# Shaping an antibody interface for 8-oxo-dGTP diphosphatase

The target is an 8-oxo-dGTP diphosphatase from the Terrabacteria group: MKAINVVGAVIQNEQGEILCALRSSTMSMPNLWEFPGGKIKEGEAPEEALVREIQEELGCRLQVGELVANIVHEYPTIKVRLLTYHAKIIEGEPKALEHAELRWVSKDHLTSIEWAPADLPTVARVVE

The starting binder is an antibody Fv: VH: QVQLVQSGAEVKKPGSSVKVSCKASGYTFTDSSINWVRQAPGQGLEYLGIIIVERDTTNYNEKFKGRVTITADKSTSTAYMELSSLRSEDTAVYYCARHLLFPKSPGENSEVWGQGTMVTVSS VL: DVVMTQSPLSLPVTLGQPASISCRSSQSLVDELLPALVYWFQQRPGQSPRRLIYQTSNRASGVPDRFSGSGSGTDFTLKISRVEAEDVGVYYCMQGFVSPYTFGQGTKLEIK

Predicted structure:
């Protein structure tokens, strides 16, 4: 069984809104909202991976905070671990370099948008 | 009320082009995607493509790439689908469908369809 | 492109009885992070389609609880626990996993 480790960022601004990213038409599960992030490389700490992925995807520098969720998804041929972290942008403005769109969404409206399924447990933790 | 109103039926000759409009009302147009789907008489549904209105990002079914163009006019809240080099097999009802990417309230209906536009291609 | 194959293509049902429609994909609809994304649509006679089920098992707003969706991998099912007269129409599955989105051929549900 193949195992993959993935990170995601729950980025909050000064108004308490959460940055949501719309998956592009070239990605699997296109046109669904997600927390930005990506795969952890061999030898890379989760927080390092998150800083790198956010720089690549959004073009900004991230400060990584506390863990939000550590979720394991088992599929017939693959096991996936998703680690999501509270975060804030400390330099730059986020740009949709790989995503179809970015939106700052109040916590009250997070459950109104259509999420990629893997992110639903993290959404639940954020809105608690 | 959220509405998508499409332009009227068209009869076209092979080799020509058709442009179908889809006027949206009752919501913030830029909070949505507009999807285009067609249905030949007595047949099933076939996906044509999408526009993410805020950024004008489009993606087309490769079957129609080169013949289909999807656009949006934010000032009139209207999406358009243009199909060129028409053939008899392009005879179909063409639907626009809005998917609301950023609802303003919980429980808002995220998917609304236009009434359809019949396009007939015959010599 | 992913091919979605529905069965049956014609489904006569007695009022009040259950109905079941199958949809099979030509390839597994699973990614590293996510389960299969299959959607179900209903098209009543003379009307535009409407979405019934999104992401395999979630009912869209306003859809009665007699409709349910399930499945994984390549095999997906729409069930109606008790068919009512208003359920007459054609039902389509669609995969939302990869572009372009592709529909099944449709299943015509009618009252016998």
């Amino acid at each position: 069984m193949k195992a993959i480790n993935v990170v995601g960022a729950v980025i909050q601004n000064e108004q308490g809104e959460i940055l949501c990213a719309l998956r592009s038409s070239t990605m699997s599960m296109p046109n669904l909202w997600e927390f930005p992030g990506g795969k952890i490389k061999e030898g890379e700490a989760p927080e390092e991976a998150l800083v790198r992925e956010i720089q690549e995807e959004l073009g900004c520098r991230l400060q990584v905070g506390e863990l939000v969720a550590n979720i394991v998804h088992e599929y017939p041929t693959i096991k996936v671990r998703l680690l999501t972290y509270h975060a804030k942008i400390i330099e730059g403005e986020p740009k949709a370099l790989e995503h179809a769109e970015l939106r700052w969404v109040s916590k009250d409206h997070l459950t109104s948008i259509e999420w990629a399924p893997a992110d639903l447990p993290t959404v639940a933790r954020v809105v608690e | 009320q959220v509405q998508l109103v499409q332009s009227g039926a068209e009869v076209k000759k092979p080799g020509s082009s058709v442009k179908v409009s889809c006027k949206a009302s009752g919501y913030t147009f830029t909070d949505s995607s507009i999807n285009w789907v067609r249905q030949a008489p007595g047949q099933g549904l076939e996906y044509l493509g999408i526009i993410i209105v805020e950024r004008d990002t489009t993606n087309y079914n490769e079957k129609f790439k080169g013949r289909v163009t999807i656009t949006a006019d934010k000032s009139t809240s209207t999406a358009y689908m243009e199909l060129s080099s028409l053939r008899s097999e392009d005879t179909a009802v063409y639907y626009c469908a809005r998917h609301l990417l950023f609802p303003k309230s919980p429980g808002e209906n995220s998917e609304v369809w236009g009434q359809g536009t019949m396009v007939t291609v015959s010599s | 492109d992913v091919v979605m194959t529905q069965s049956p293509l014609s489904l006569p049902v007695t009022l009040g009885q259950p109905a079941s429609i199958s949809c099979r994909s030509s390839q597994s609809l699973v990614d590293e992070l996510l389960p299969a994304l299959v959607y179900w649509f209903q098209q009543r006679p003379g009307q535009s389609p409407r979405r019934l089920i999104y992401q395999t098992s979630n009912r869209a707003s306003g859809v009665p609880d007699r409709f349910s969706g399930s499945g994984s991998g390549t095999d997906f099912t729409l069930k109606i626990s008790r068919v009512e007269a208003e359920d007459v129409g054609v039902y389509y599955c669609m995969q939302g996993f990869v572009s372009p989105y592709t529909f099944g051929q449709g299943t015509k549900l009618e009252i016998k």

HC and LC mark the binder's heavy and light chains, and numbering runs sequentially along each chain. HC CDR-H2 lies near target L22, S25 and E101, while CDR-H3 reaches the stretch from target R103 to E114. LC loops meet target M29, P30, Y75 and the region around P117.

All structures and binding effects here are computed rather than measured, and could be mistaken. Each candidate is compared with the baseline, the best design so far.

## The CDR-L3 edge

Would the LC Y101→F variant be a stronger or a weaker candidate for binding the target? Neither; it is predicted to be about equivalent. Tyrosine rests against target P30 and hydrogen-bonds to its backbone and to target N31. Phenylalanine keeps the ring contact without those bonds, suggesting that the hydroxyl adds little. The baseline keeps tyrosine.

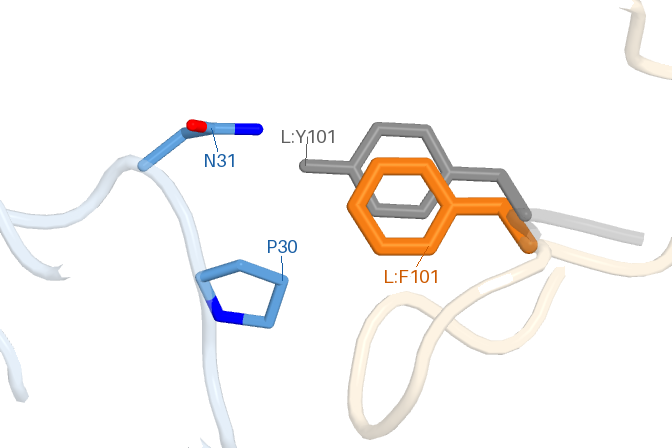
LC Y101→F beside target P30 and N31, with the old side chain gray, the new one orange and target residues blue. The close-ups each come from a single predicted structure, whose polar contacts are dashed; the text goes by what most predictions agree on, which may be fewer bonds.

## The CDR-H3 and CDR-H2 loops

What is the verdict on HC P103→H? Detrimental, by prediction. This CDR-H3 proline sits against target S112 and I113, whereas the histidine candidate cannot be placed reliably. A larger, polar ring may fit poorly here. Proline stays.

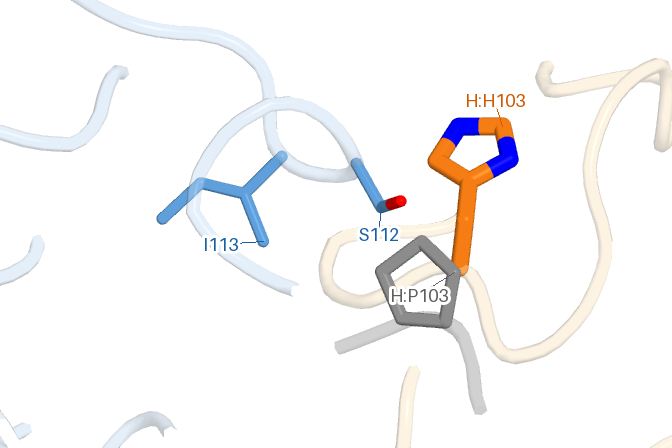
HC P103→H with target S112 and I113.

How would HC R55→Q change the interaction with the target? It is expected to weaken it. Arginine in CDR-H2 lies against target E101, and glutamine leaves the binding arrangement uncertain. Shortening the side chain and removing its charge beside an acidic residue may both matter, so arginine remains.

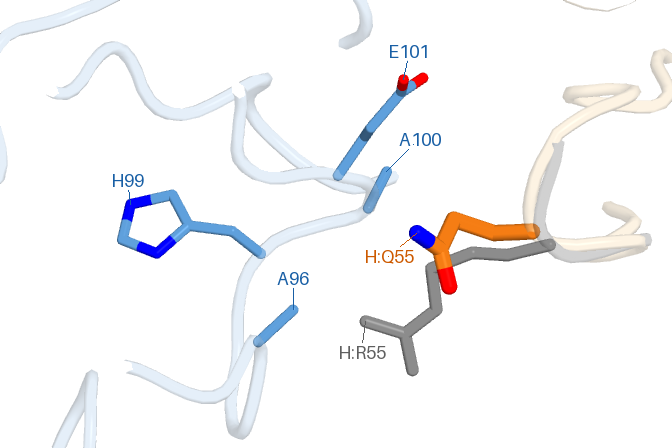
HC R55→Q with target A96, H99, A100 and E101.

What happens to binding in the HC P103→V variant? Predicted binding falls sharply, and the change is dropped. Proline's fit against target S112 and I113 gives way to an unresolved placement. Since compact, nonpolar valine fails as well as histidine, proline's particular shape or its restraint on the backbone probably matters.

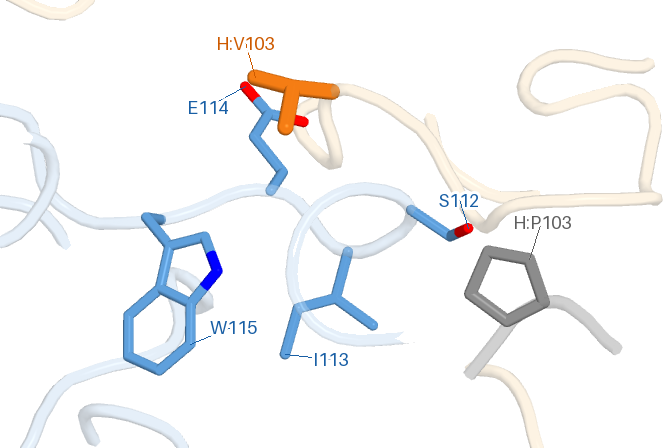
HC P103→V, laid onto the earlier design's pose, with target S112, I113, E114 and W115.

Is the HC P106→S variant expected to keep, gain or lose binding? It is expected to lose a great deal. This CDR-H3 proline only grazes target S112, yet with serine no dependable complex emerges. The contacts do not explain the loss; perhaps proline holds the loop in shape. It is retained.

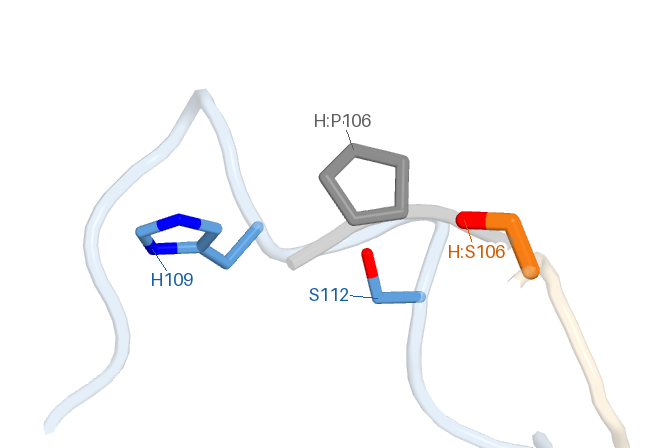
HC P106→S, superimposed on the earlier design's pose, with target H109 and S112.

Would HC R55→F make a stronger or a weaker candidate? Much weaker, the prediction says. Arginine's contact with target E101 has no clear counterpart, because the candidate's position is uncertain. An aromatic ring offers neither charge nor hydrogen-bond donors, which plausibly suits this polar patch badly. The baseline stands.

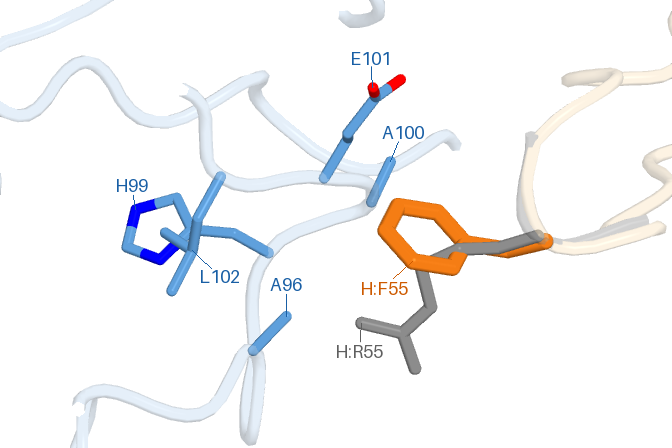
HC R55→F, laid onto the earlier design's pose, with target A96, H99, A100, E101 and L102.

And the verdict on HC R55→K? It is computed to be detrimental. Lysine preserves the positive charge that arginine brings to target E101, but yields no trustworthy placement. Taken with glutamine and phenylalanine, this suggests a need for arginine's reach and its broad, hydrogen-bonding guanidinium group. Arginine is kept.

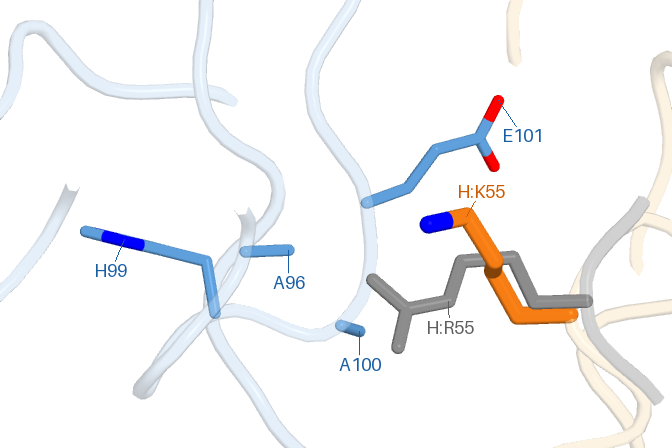
HC R55→K with target A96, H99, A100 and E101.

How would HC F102→Y change the interaction? The prediction leaves it about the same. Both rings lie against target R103 and V105. Tyrosine adds a hydrogen bond to the backbone of target W104, while LC L34 loses contact with target A116. The new bond may only repay the cost of taking a hydroxyl out of water. Phenylalanine stays.

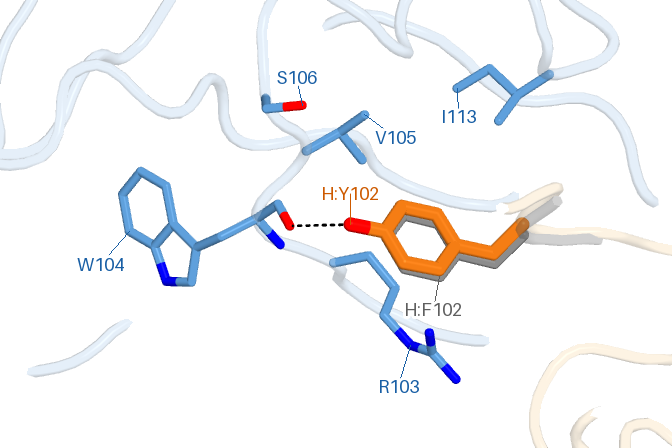
HC F102→Y with target R103, W104, V105, S106 and I113.

What happens to binding with HC T57→D? It is predicted to go up, and this candidate becomes the baseline. Threonine in CDR-H2 hardly reaches target A100. Aspartate packs against it and hydrogen-bonds to both the backbone and side chain of target S25, a loop residue whose donors probably suit a carboxylate.

Elsewhere, HC N59 gains a bond to the backbone of target S25 and contact with target T26, and LC Y54 meets target E114. These gains appear to outweigh losing the LC L33 backbone bond to target Y75 and the LC F97 contact with target S28.

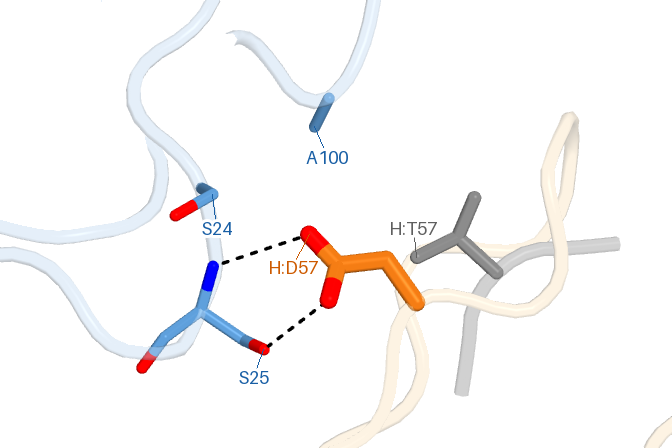
HC T57→D with target S24, S25 and A100.

## Along the target from S24 to N31

Should we expect LC Y101→A to keep, gain or lose binding? It is predicted to keep it. In this baseline tyrosine simply leans on target P30, and alanine makes no lasting contact. HC H99 and HC L101 pick up contacts with target N31, while HC E54, HC D57 and LC L37 lose their packing against target E101, A100 and L32, respectively. Even the ring seems dispensable, but with no gain the baseline retains it.

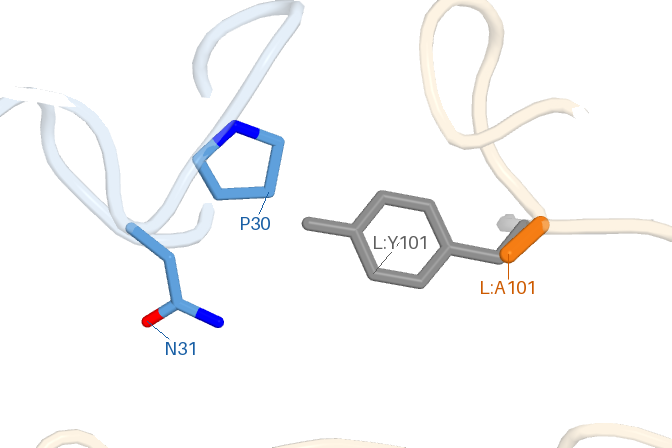
LC Y101→A with target P30 and N31.

Would HC D57→S give a stronger or a weaker candidate? A far weaker one, as modelled. Aspartate bonds to target S25 and touches target A100, while serine produces no settled arrangement. Both serine and threonine trail aspartate, suggesting that a hydroxyl cannot stand in for the carboxylate. Aspartate carries forward.

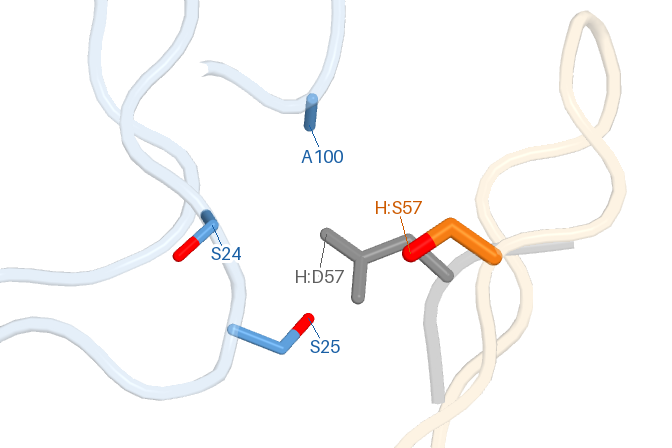
HC D57→S with target S24, S25 and A100.

## Along the target from E101 to A118

What is the verdict on HC K104→L? Strongly detrimental in the prediction, so lysine stays. In the baseline this CDR-H3 residue merely brushes target H109, and the leucine candidate cannot be positioned with confidence. So faint a contact does not account for the result; lysine's charge or its effect on loop shape may be involved.

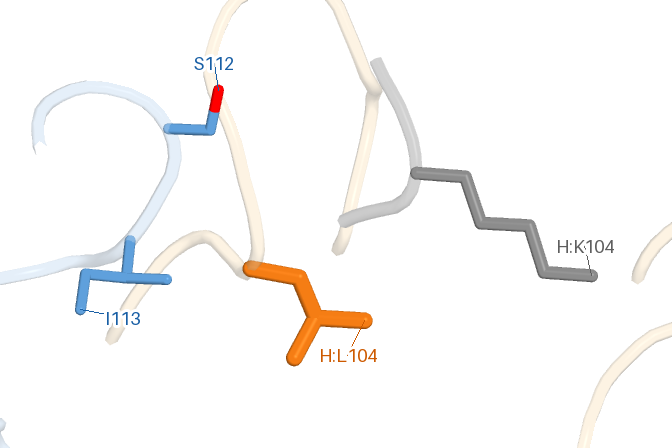
HC K104→L, laid onto the earlier design's pose, with target S112 and I113.

How would LC L34→N change the interaction? It is predicted to strengthen it greatly, and the change joins the baseline. Leucine in CDR-L1 contacts target M29, A116, P117 and A118. Asparagine still packs against target M29 and A118 and adds a hydrogen bond to the latter's backbone. The patch looks nonpolar from its side chains, but its helical backbone seems to reward a polar partner.

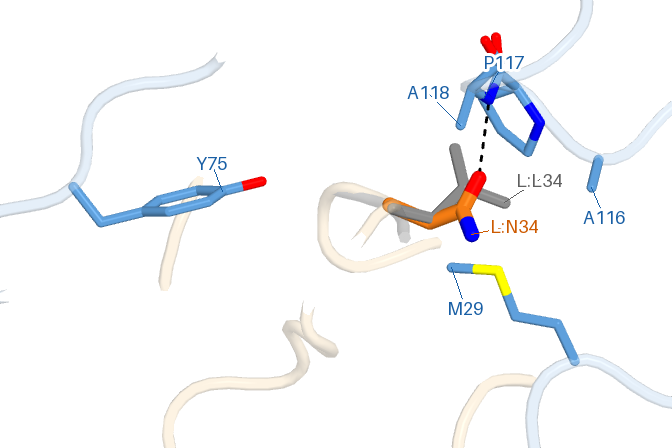
LC L34→N with target M29, Y75, A116, P117 and A118.

What happens to binding in the HC E54→K variant? Computed binding rises, and lysine is carried forward. Glutamate in CDR-H2 sits against target E101, pairing like charges. Lysine keeps that contact and forms a salt bridge, while HC I52 gains contact with target S24. Lysine also comes close to the positive target R103, but the attraction apparently outweighs that repulsion.

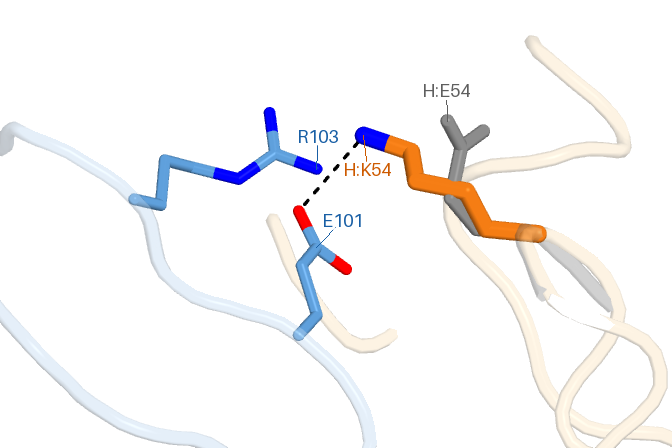
HC E54→K with target E101 and R103.

On this baseline, is HC P106→S expected to keep, gain or lose binding? Again, a large loss is predicted. Proline's slight contact with target S112 disappears and the binder shifts. HC D31 loses its salt bridge to target R103 and bonds through its backbone to target N31. HC S33 trades its hydrogen bond to target N31 for packing, and HC I50 moves from target N31 to P30. These distant effects fit a structural role for proline, which stays.

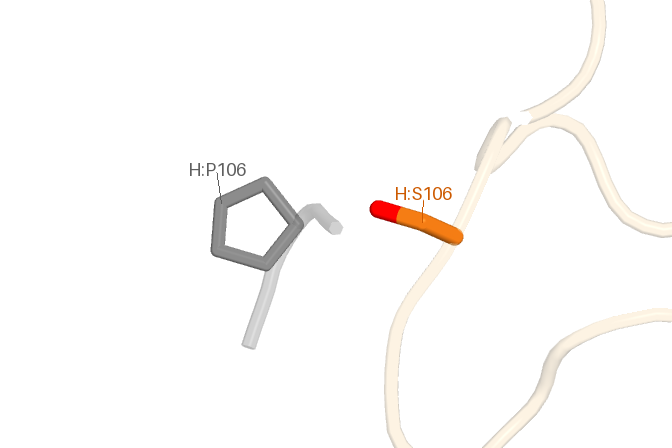
HC P106→S, with the old binder laid onto the new pose and no target residue near enough to draw.

## The whole interface

The best design combines HC T57→D + LC L34→N + HC E54→K. It has a confidently modelled interface and is predicted to bind far better than the start.

Its sequence is: VH: QVQLVQSGAEVKKPGSSVKVSCKASGYTFTDSSINWVRQAPGQGLEYLGIIIVKRDDTNYNEKFKGRVTITADKSTSTAYMELSSLRSEDTAVYYCARHLLFPKSPGENSEVWGQGTMVTVSS VL: DVVMTQSPLSLPVTLGQPASISCRSSQSLVDELNPALVYWFQQRPGQSPRRLIYQTSNRASGVPDRFSGSGSGTDFTLKISRVEAEDVGVYYCMQGFVSPYTFGQGTKLEIK

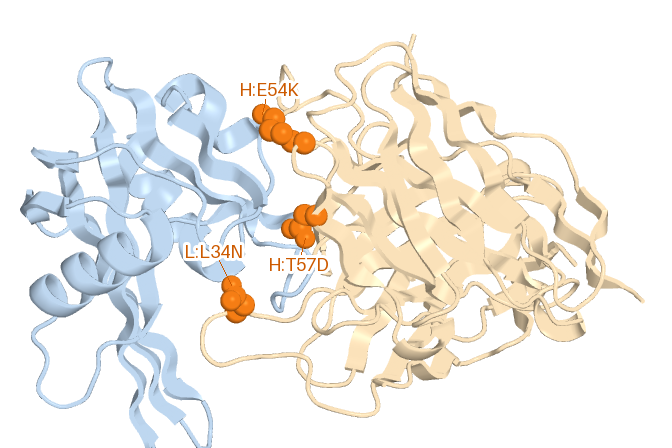
The final complex, with the target pale blue, the binder pale orange and the side chains that differ from the start as orange spheres.

The predictions favor well-matched polar groups: aspartate at HC 57 for target S25, lysine at HC 54 for target E101, and asparagine at LC 34 for the backbone of target A118. They also favor arginine at HC 55, which in the final model bonds to the backbones of target A96 and H99.

In CDR-H3, they favor proline at HC 103 against target S112 and I113, along with HC K104 and HC P106 despite their scant contacts. HC 102 accepts phenylalanine or tyrosine against target R103 and V105, and LC 101 tolerates phenylalanine or alanine.

They argue against replacing either proline, putting leucine at HC 104 or LC 34, or facing target E101 with glutamate at HC 54. Even modest swaps, such as lysine at HC 55 or serine at HC 57, are expected to cost binding.